Tuning a nanobody against a mycobacterial DUF732 protein

A surface that mixes greasy and charged side chains poses a double problem for a binder, which must cover the nonpolar parts without stranding a charge away from water or a partner. Such a site lay on the DUF732 domain-containing protein of Mycobacterium sp. 1465703.0, where helices and neighbouring loops placed aromatic and aliphatic groups among acids, bases and amides. All structures and outcomes here were computed, so every statement about binding is a prediction with no measurement behind it.

Target sequence, possibly one domain of the protein: MEYVYDVMVRRHYNFANPDEAVKYGYGICDNLRGNASYAQIMGDVKRDVMPNDEFAANYLVSYAVNLLCPAQIWQLRNSAAGYQPPAQ

Starting nanobody (VHH): QVQLQESGGGLVQPGGSLRLSCTASESTPYILRMGWYRQISGKERELVARIILAFGTTDYSDSVKGRFTITRDNTKNTVYLQMNSLKRGDTAVYYCNARGFRSSDGSDIWGQGTQVTVSS

Backbone model:
Amino acid sequence: MEYVYDVMVRRHYNFANPDEAVKYGYGICDNLRGNASYAQIMGDVKRDVMPNDEFAANYLVSYAVNLLCPAQIWQLRNSAAGYQPPAQ
Amino acid sequence: QVQLQESGGGLVQPGGSLRLSCTASESTPYILRMGWYRQISGKERELVARIILAFGTTDYSDSVKGRFTITRDNTKNTVYLQMNSLKRGDTAVYYCNARGFRSSDGSDIWGQGTQVTVSS
């Protein structure tokens, strides 16, 4: 699975094992489907991975959404800071 | 339908040790953190120990640091609480807890509780 290779081997996240990496990634996806915003997901992920490393947290969130739940990419992007609905 | 099964409670003398275990009936994305809370009679339920399953990161209340250790066995969906140097003030019902992300739709999952009594 490309996701597991990217987060455990290429990026060296300290996941305990591949099954936990997949479970965590699907947890991000389920949270996003439940209407969690990018900021909320990032807050939770930063606390868990390498504390206060914005880039590490963003890469993990991006890998999870792009590889495990690509249908939710639009939700992630729309909730990112700076996006605004079109003017009426 | 995830259920938590707790075991290992009982009666012990001050200074003694107990080991609690908690097994989840399955592994799901709604179980990312596991741990124990306790309810001392007449008080609100309070955090004792928690582990983030993905990374093995642990968190302890100040009252148990250095005496209690939370560990996990990924092959059995099980976490353990080793309680050493027990004090009369540790007497409580200990509840296993499992949860997902803070903003997940998944509810907290609670065990039925196991009594720990520290008495001579």

Residues are numbered sequentially along each chain, not by an antibody scheme. The starting model used all three of the nanobody's binding loops, CDR1, CDR2 and CDR3. Each mutant was made from the best design so far, called the reference, and compared with it. All mutations were in the binder.

Mutant 1. Changing phenylalanine 55 to isoleucine in CDR2 and serine 103 to tyrosine in CDR3 made the design rank far worse. Phe55 had rested against the target's Asn14, Phe15, Tyr24, Asp48 and Val49, while Ser103 had hydrogen-bonded to its Asn31. The mutant could not be placed reliably on the target. With two contact points reshaped at once, neither mutation could be blamed alone, and both were discarded.

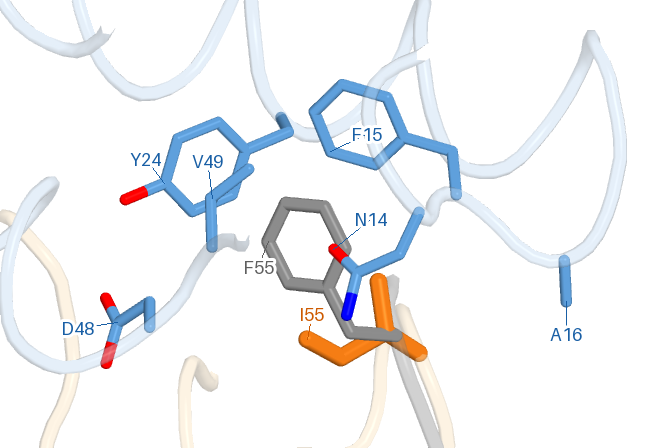
Phenylalanine 55 to isoleucine near target Asn14, Phe15, Tyr24, Asp48 and Val49, with the old side chain gray, the new one orange and the target's residues blue. Dashes in these pictures mark polar contacts in a single prediction; some don't hold up in repeat predictions, and the text doesn't count them.

Mutant 2. Proline 29 to glutamine, in CDR1, left the ranking essentially unchanged. The proline had leaned on target Tyr26, whereas the glutamine found no lasting partner. Binder Ile31 and Leu32 also let go of target Lys23, and binder Phe101 lost target Val45. These contacts therefore seemed dispensable, but with nothing gained the reference stayed.

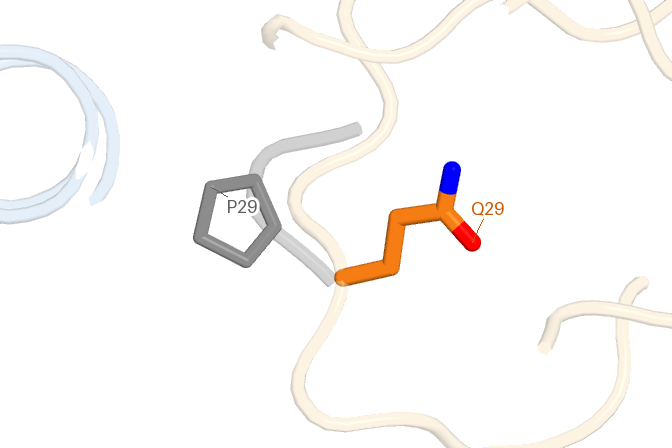
Proline 29 to glutamine, with the old binder laid onto the new pose and no target residue near enough to draw.

Mutant 3. With phenylalanine 55 changed to leucine and nothing else altered, the design underperformed badly in silico. The ring's contacts around target Phe15, Tyr24 and Val49 gave way to a complex too uncertain to interpret. Leucine is also hydrophobic, so greasiness alone was evidently not enough here, and shape may have mattered. The mutation was dropped.

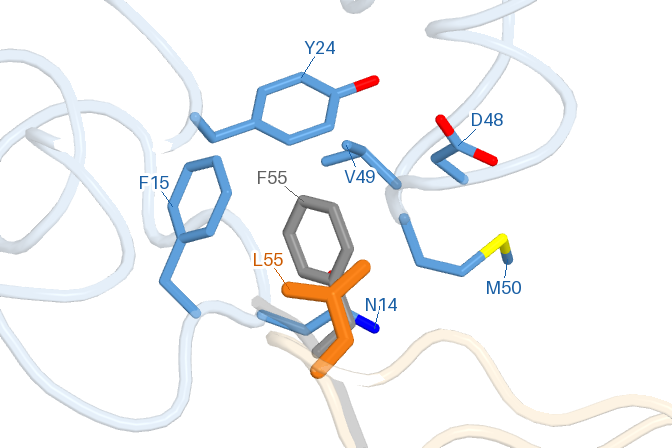
Phenylalanine 55 to leucine, shown with target Asn14, Phe15, Tyr24, Asp48, Val49 and Met50.

Mutant 4. Serine 103 to glycine ranked level with the reference and was not kept. Removing the hydroxyl ended the hydrogen bond to target Asn31, leaving only a faint touch on that residue and Ala36. Meanwhile the backbone of binder Arg102 gained a hydrogen bond to target Asp44. Either the serine's bond was worth little, or the new one made up for it.

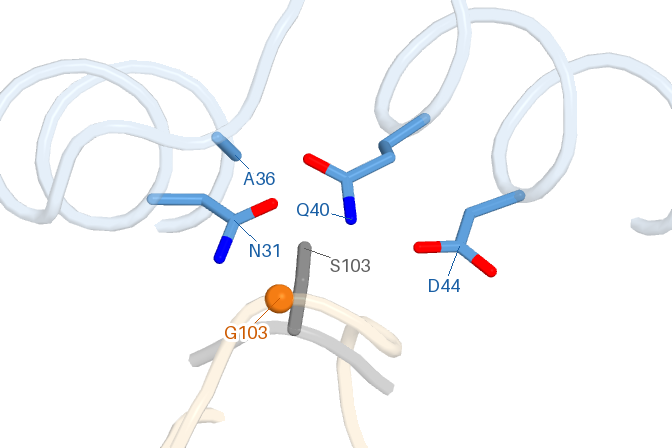
Serine 103 to glycine, shown with target Asn31, Ala36, Gln40 and Asp44.

Mutant 5. The design ranked worse when threonine 28, in CDR1, was changed to glutamine. The threonine had only grazed target Lys23, and the glutamine made no persistent contact. Elsewhere, binder Pro29, Leu32 and Phe55 lost their contacts with target Tyr26, Lys23 and Tyr24, respectively, although the Arg102 backbone bonded to target Asp44. The cost may have come indirectly, through a shift in how the loops sat. Threonine was retained.

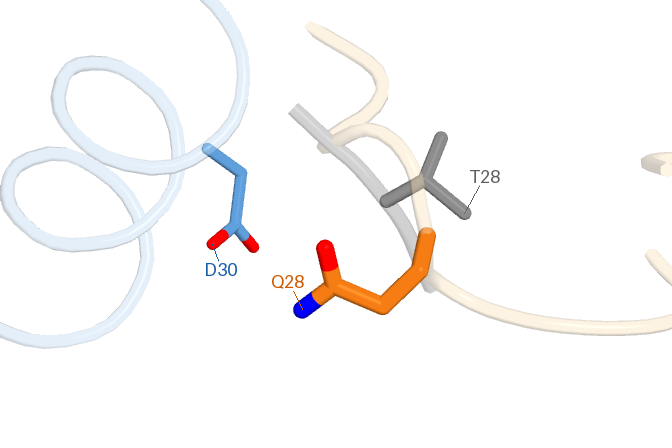
Threonine 28 to glutamine near target Asp30, with the old binder laid onto the new pose.

Mutant 6. Leucine 32 to aspartate, also in CDR1, underperformed by a wide margin in silico and was rejected. The leucine had lain against target Lys23 and Tyr24, and the mutant yielded no trustworthy binding mode. A carboxylate is costly to strip of water, so placing one beside an aromatic ring in the interface was a plausible cause.

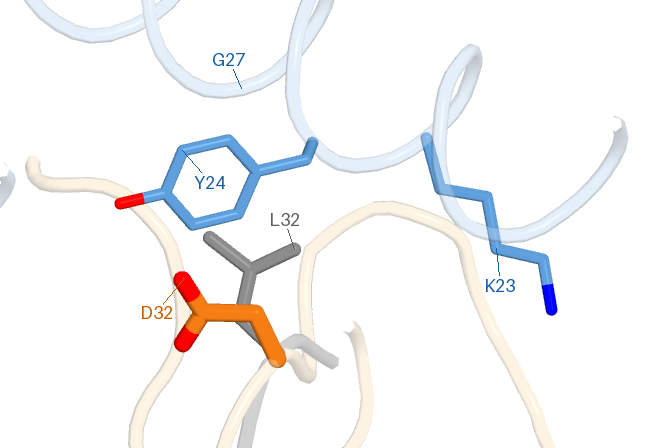
Leucine 32 to aspartate, shown with target Lys23, Tyr24 and Gly27.

Mutant 7. Glycine 56 to asparagine in CDR2, together with arginine 102 to serine in CDR3, outperformed the reference in silico. Arg102 had held its positive charge near target Arg47. The serine removed that likely repulsion and hydrogen-bonded to target Asp44 through both backbone and side chain. Asn56 just brushed target Ala16, where the glycine had had no regular partner. Binder Ser103 gained contact with target Ala36, while CDR1 gave up contacts with target Tyr26 and Lys23. The chemistry pointed toward position 102, but neither mutation was tested alone. Both entered the new reference.

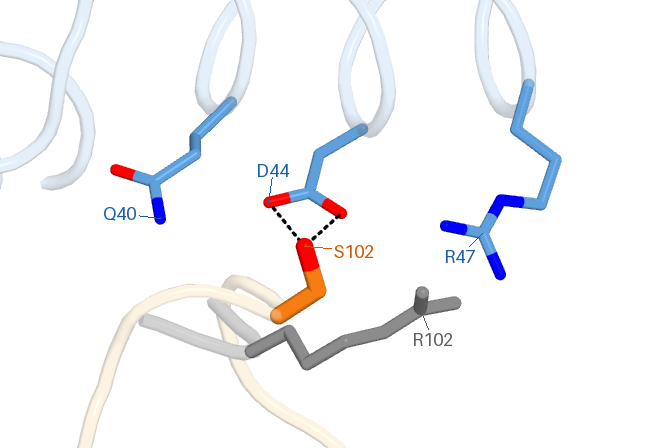
Arginine 102 to serine, shown with target Gln40, Asp44 and Arg47.

Mutant 8. Combining arginine 33 to phenylalanine in CDR1 with serine 103 to isoleucine gave a far worse rank. Arg33 had formed a salt bridge with target Asp48, despite lying against the similarly charged Arg47. Ser103 had hydrogen-bonded to target Asn31 and touched Ala36 and Gln40. Neither nonpolar replacement could supply such polar bonds, and no dependable complex emerged. Loss of the salt bridge was a reasonable suspect, though not an isolated one. Neither mutation was kept.

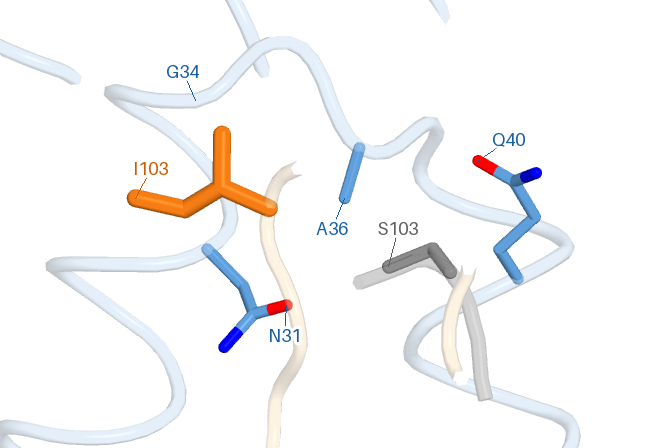
Serine 103 to isoleucine near target Asn31, Gly34, Ala36 and Gln40, with the mutant laid onto the earlier design's pose.

Mutant 9. Phenylalanine 101 to tyrosine, in CDR3, underperformed in silico. The phenylalanine had nestled against target Gly27, Ile28, Asn31 and Asp44, all in helices, but the tyrosine held only Gly27 and Asn31. The added hydroxyl probably lacked room or a partner, pushing the ring out of its seat. Phe101 remained.

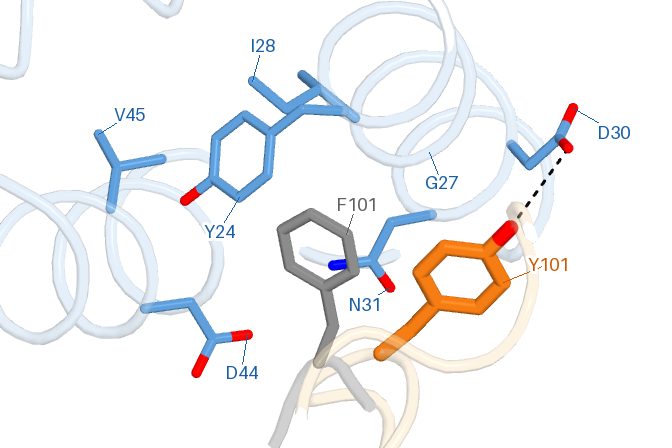
Phenylalanine 101 to tyrosine, shown with target Tyr24, Gly27, Ile28, Asn31 and Asp44.

Mutant 10. Changing phenylalanine 55 to glutamate ranked far worse, and the mutant was set aside. In the current reference the ring touched target Tyr13, Asn14, Phe15, Asp48 and Val49, while the mutant's placement was unresolved. Glutamate would have brought a negative charge to a partly nonpolar patch that already held Asp48, so both dehydration and repulsion may have counted against it.

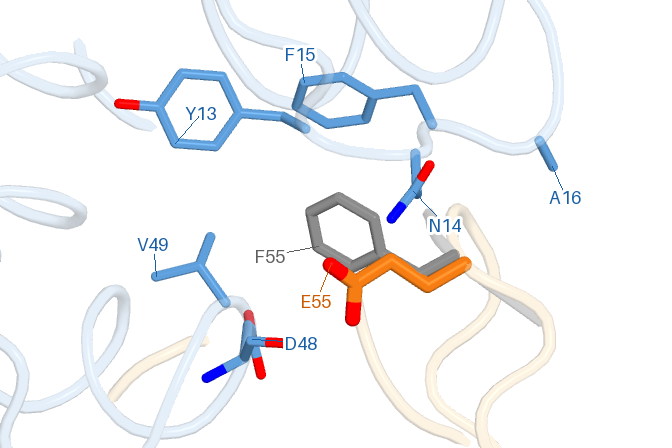
Phenylalanine 55 to glutamate near target Tyr13, Asn14, Phe15, Asp48 and Val49, with the mutant laid onto the earlier design's pose.

Mutant 11. Leucine 32 to alanine ranked better and became the reference. The leucine's contact with target Tyr24 disappeared, and the alanine only skimmed target Asp48, but binder Phe101 now reached Tyr24. Trimming one side chain may thus have let another settle more closely. This also suggested that aspartate had suffered here from its charge more than from the loss of leucine's bulk.

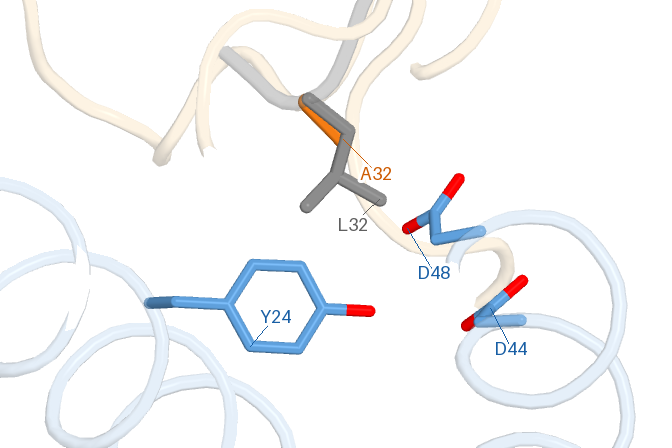
Leucine 32 to alanine, shown with target Tyr24, Asp44 and Asp48.

Mutant 12. Tyrosine 30 to valine in CDR1, paired with alanine 54 to tyrosine in CDR2, underperformed severely in silico. Binder Tyr30 had covered target Lys23, Tyr24 and Gly27. Ala54 had fitted against target Phe15 and Tyr24, with a backbone-to-backbone hydrogen bond to Ala16. The mutant produced no credible arrangement. Shrinking the first residue could have left a gap, and enlarging the second could have crowded a close approach, but the effects were inseparable. Both were dropped.

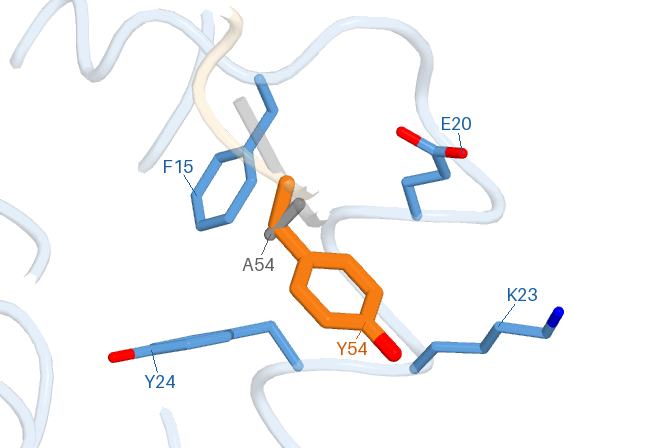
Alanine 54 to tyrosine, shown with target Phe15, Glu20, Lys23 and Tyr24.

Mutant 13. Threonine 28 to aspartate made no real difference to the rank. Neither residue engaged the target consistently, so the new charge presumably stayed in water. The contacts did not reveal why aspartate was tolerated when glutamine, in an earlier reference, had not been. The reference stood.

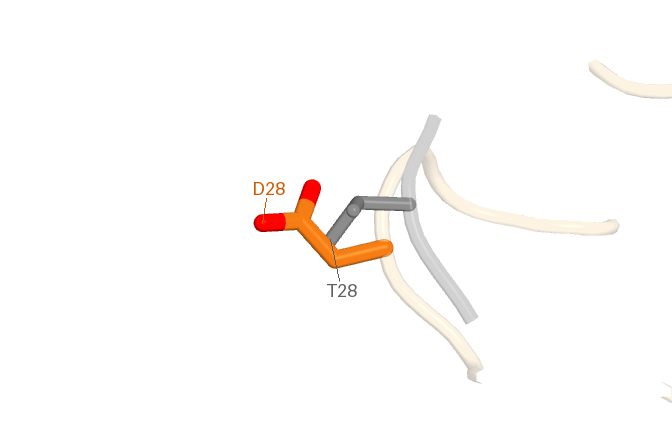
Threonine 28 to aspartate, with no target residue close enough to be drawn.

Mutant 14. The reference and a mutant changing serine 103 to threonine ranked about equally. Serine's hydrogen bond to target Asn31 and its contact with Ala36 were replaced by light touches on Gln40 and Asp44, while binder Arg33 came to rest against target Arg47. As with glycine, a small residue seemed acceptable without that bond. Serine was kept.

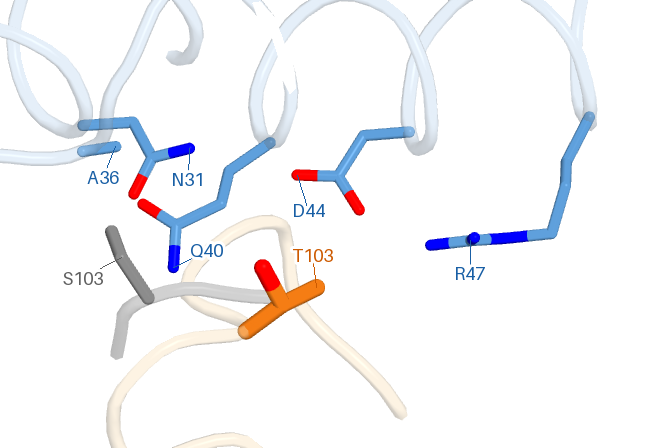
Serine 103 to threonine, shown with target Asn31, Ala36, Gln40, Asp44 and Arg47.

Mutant 15. Leucine 53 to tyrosine, in CDR2, ranked much worse and went no further. The leucine had made glancing contact with target Glu20, and the tyrosine did the same with Glu20 and Ala16. So small a difference did not explain the drop. One possibility was that the larger ring disturbed the loop carrying binder residues 54 and 55.

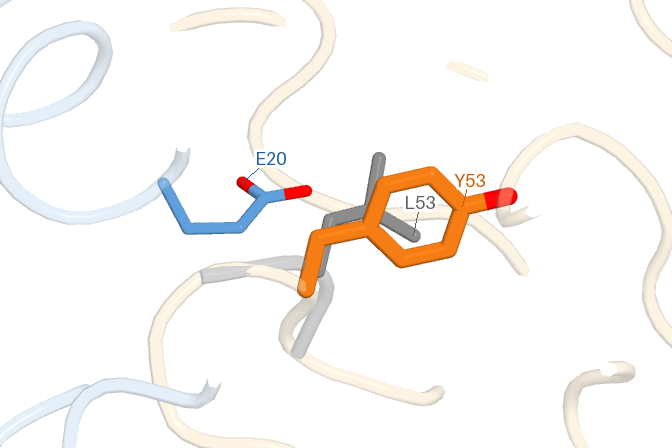
Leucine 53 to tyrosine, shown with target Glu20.

Mutant 16. Two CDR3 mutations, arginine 99 to leucine and phenylalanine 101 to leucine, together underperformed heavily in silico. Arg99 had had no stable target partner, and Leu99 only grazed target Arg47. Leu101 kept the ring's contacts with target Tyr24 and Ile28 but lost Gly27, Asn31 and Asp44. New backbone hydrogen bonds, from binder Leu101 to target Arg47 and from binder Ser103 to target Asp44, did not rescue the design. Poorer filling of the ring's site was a likely factor, though Arg99 might have supported the loop. Neither mutation was adopted.

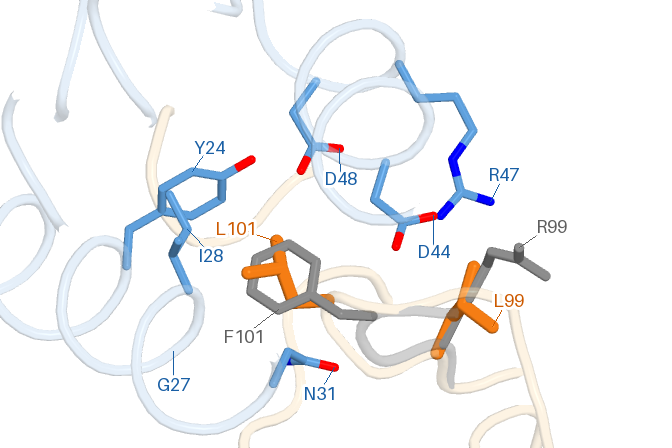
Phenylalanine 101 to leucine and arginine 99 to leucine, shown with target Tyr24, Gly27, Ile28, Asn31, Asp44 and Arg47.

Mutant 17. Phenylalanine 55 to valine outperformed the reference in silico and replaced it. Valine kept the contacts with target Asn14, Phe15 and Val49 while releasing Tyr24 and Asp48. In CDR3, Ser103 gained contact with target Gln40 and Ser104 hydrogen-bonded to target Asn31, although Phe101 lost target Ile28. An aromatic ring was therefore not required at position 55. Compact valine may have fitted against the target's loops in a way that leucine could not. However, leucine and isoleucine had been tried in the starting design, so the intervening mutations may also have mattered.

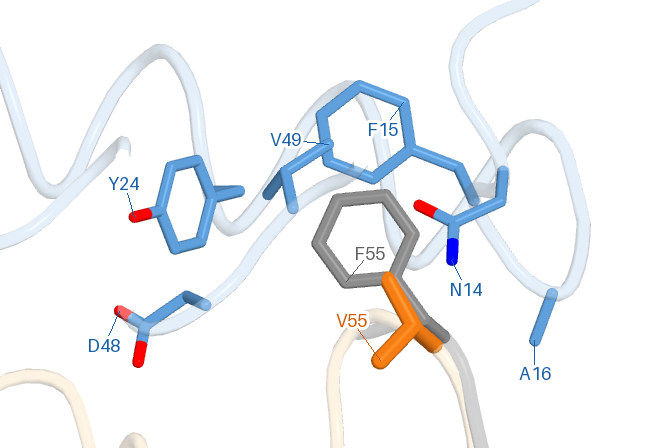
Phenylalanine 55 to valine, shown with target Asn14, Phe15, Ala16, Tyr24, Asp48 and Val49.

Mutant 17 was the best design overall, ranking far better than the start, with a confidently predicted interface. It carried leucine 32 to alanine, phenylalanine 55 to valine, glycine 56 to asparagine and arginine 102 to serine.

Final sequence: QVQLQESGGGLVQPGGSLRLSCTASESTPYIARMGWYRQISGKERELVARIILAVNTTDYSDSVKGRFTITRDNTKNTVYLQMNSLKRGDTAVYYCNARGFSSSDGSDIWGQGTQVTVSS

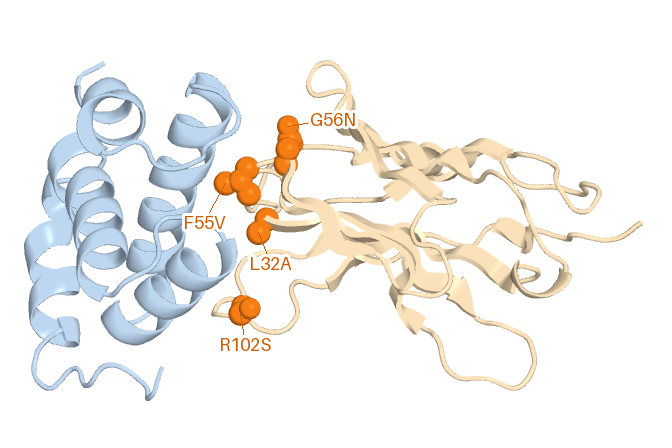
The final complex, with the target pale blue, the binder pale orange and the side chains that differ from the start as orange spheres.

Against this target, the predictions favored well-fitted nonpolar contacts bordered by polar ones. Binder Phe101 lay across target Tyr24, Gly27, Asn31 and Asp44, and was preferred to tyrosine. Binder Tyr30 covered target Lys23, Tyr24 and Gly27, while the small Ala54 fitted beside target Phe15 and Tyr24 and bonded to the Ala16 backbone, though these two were only tested together. Compact nonpolar side chains did best at two further positions: valine at 55, against target Asn14, Phe15 and Val49, and alanine at 32.

Around these contacts, the final model paired binder Arg33 with target Asp48, which binder Ile52 also touched, and framework Arg72 with target Glu20. The CDR3 serines at 102, 103 and 104 shared hydrogen bonds with target Asn31, Asp44 and Arg47, suggesting that small polar residues suited this edge, although position 103 also tolerated glycine.

The predictions argued against acids at binder positions 32 and 55, leucine at 55, tyrosine at 53 or 101, and glutamine at 28. Less certainly, because the evidence came from paired mutations, they favored keeping Arg33 and avoiding both a positive charge at 102 and bulk at 54 or 103.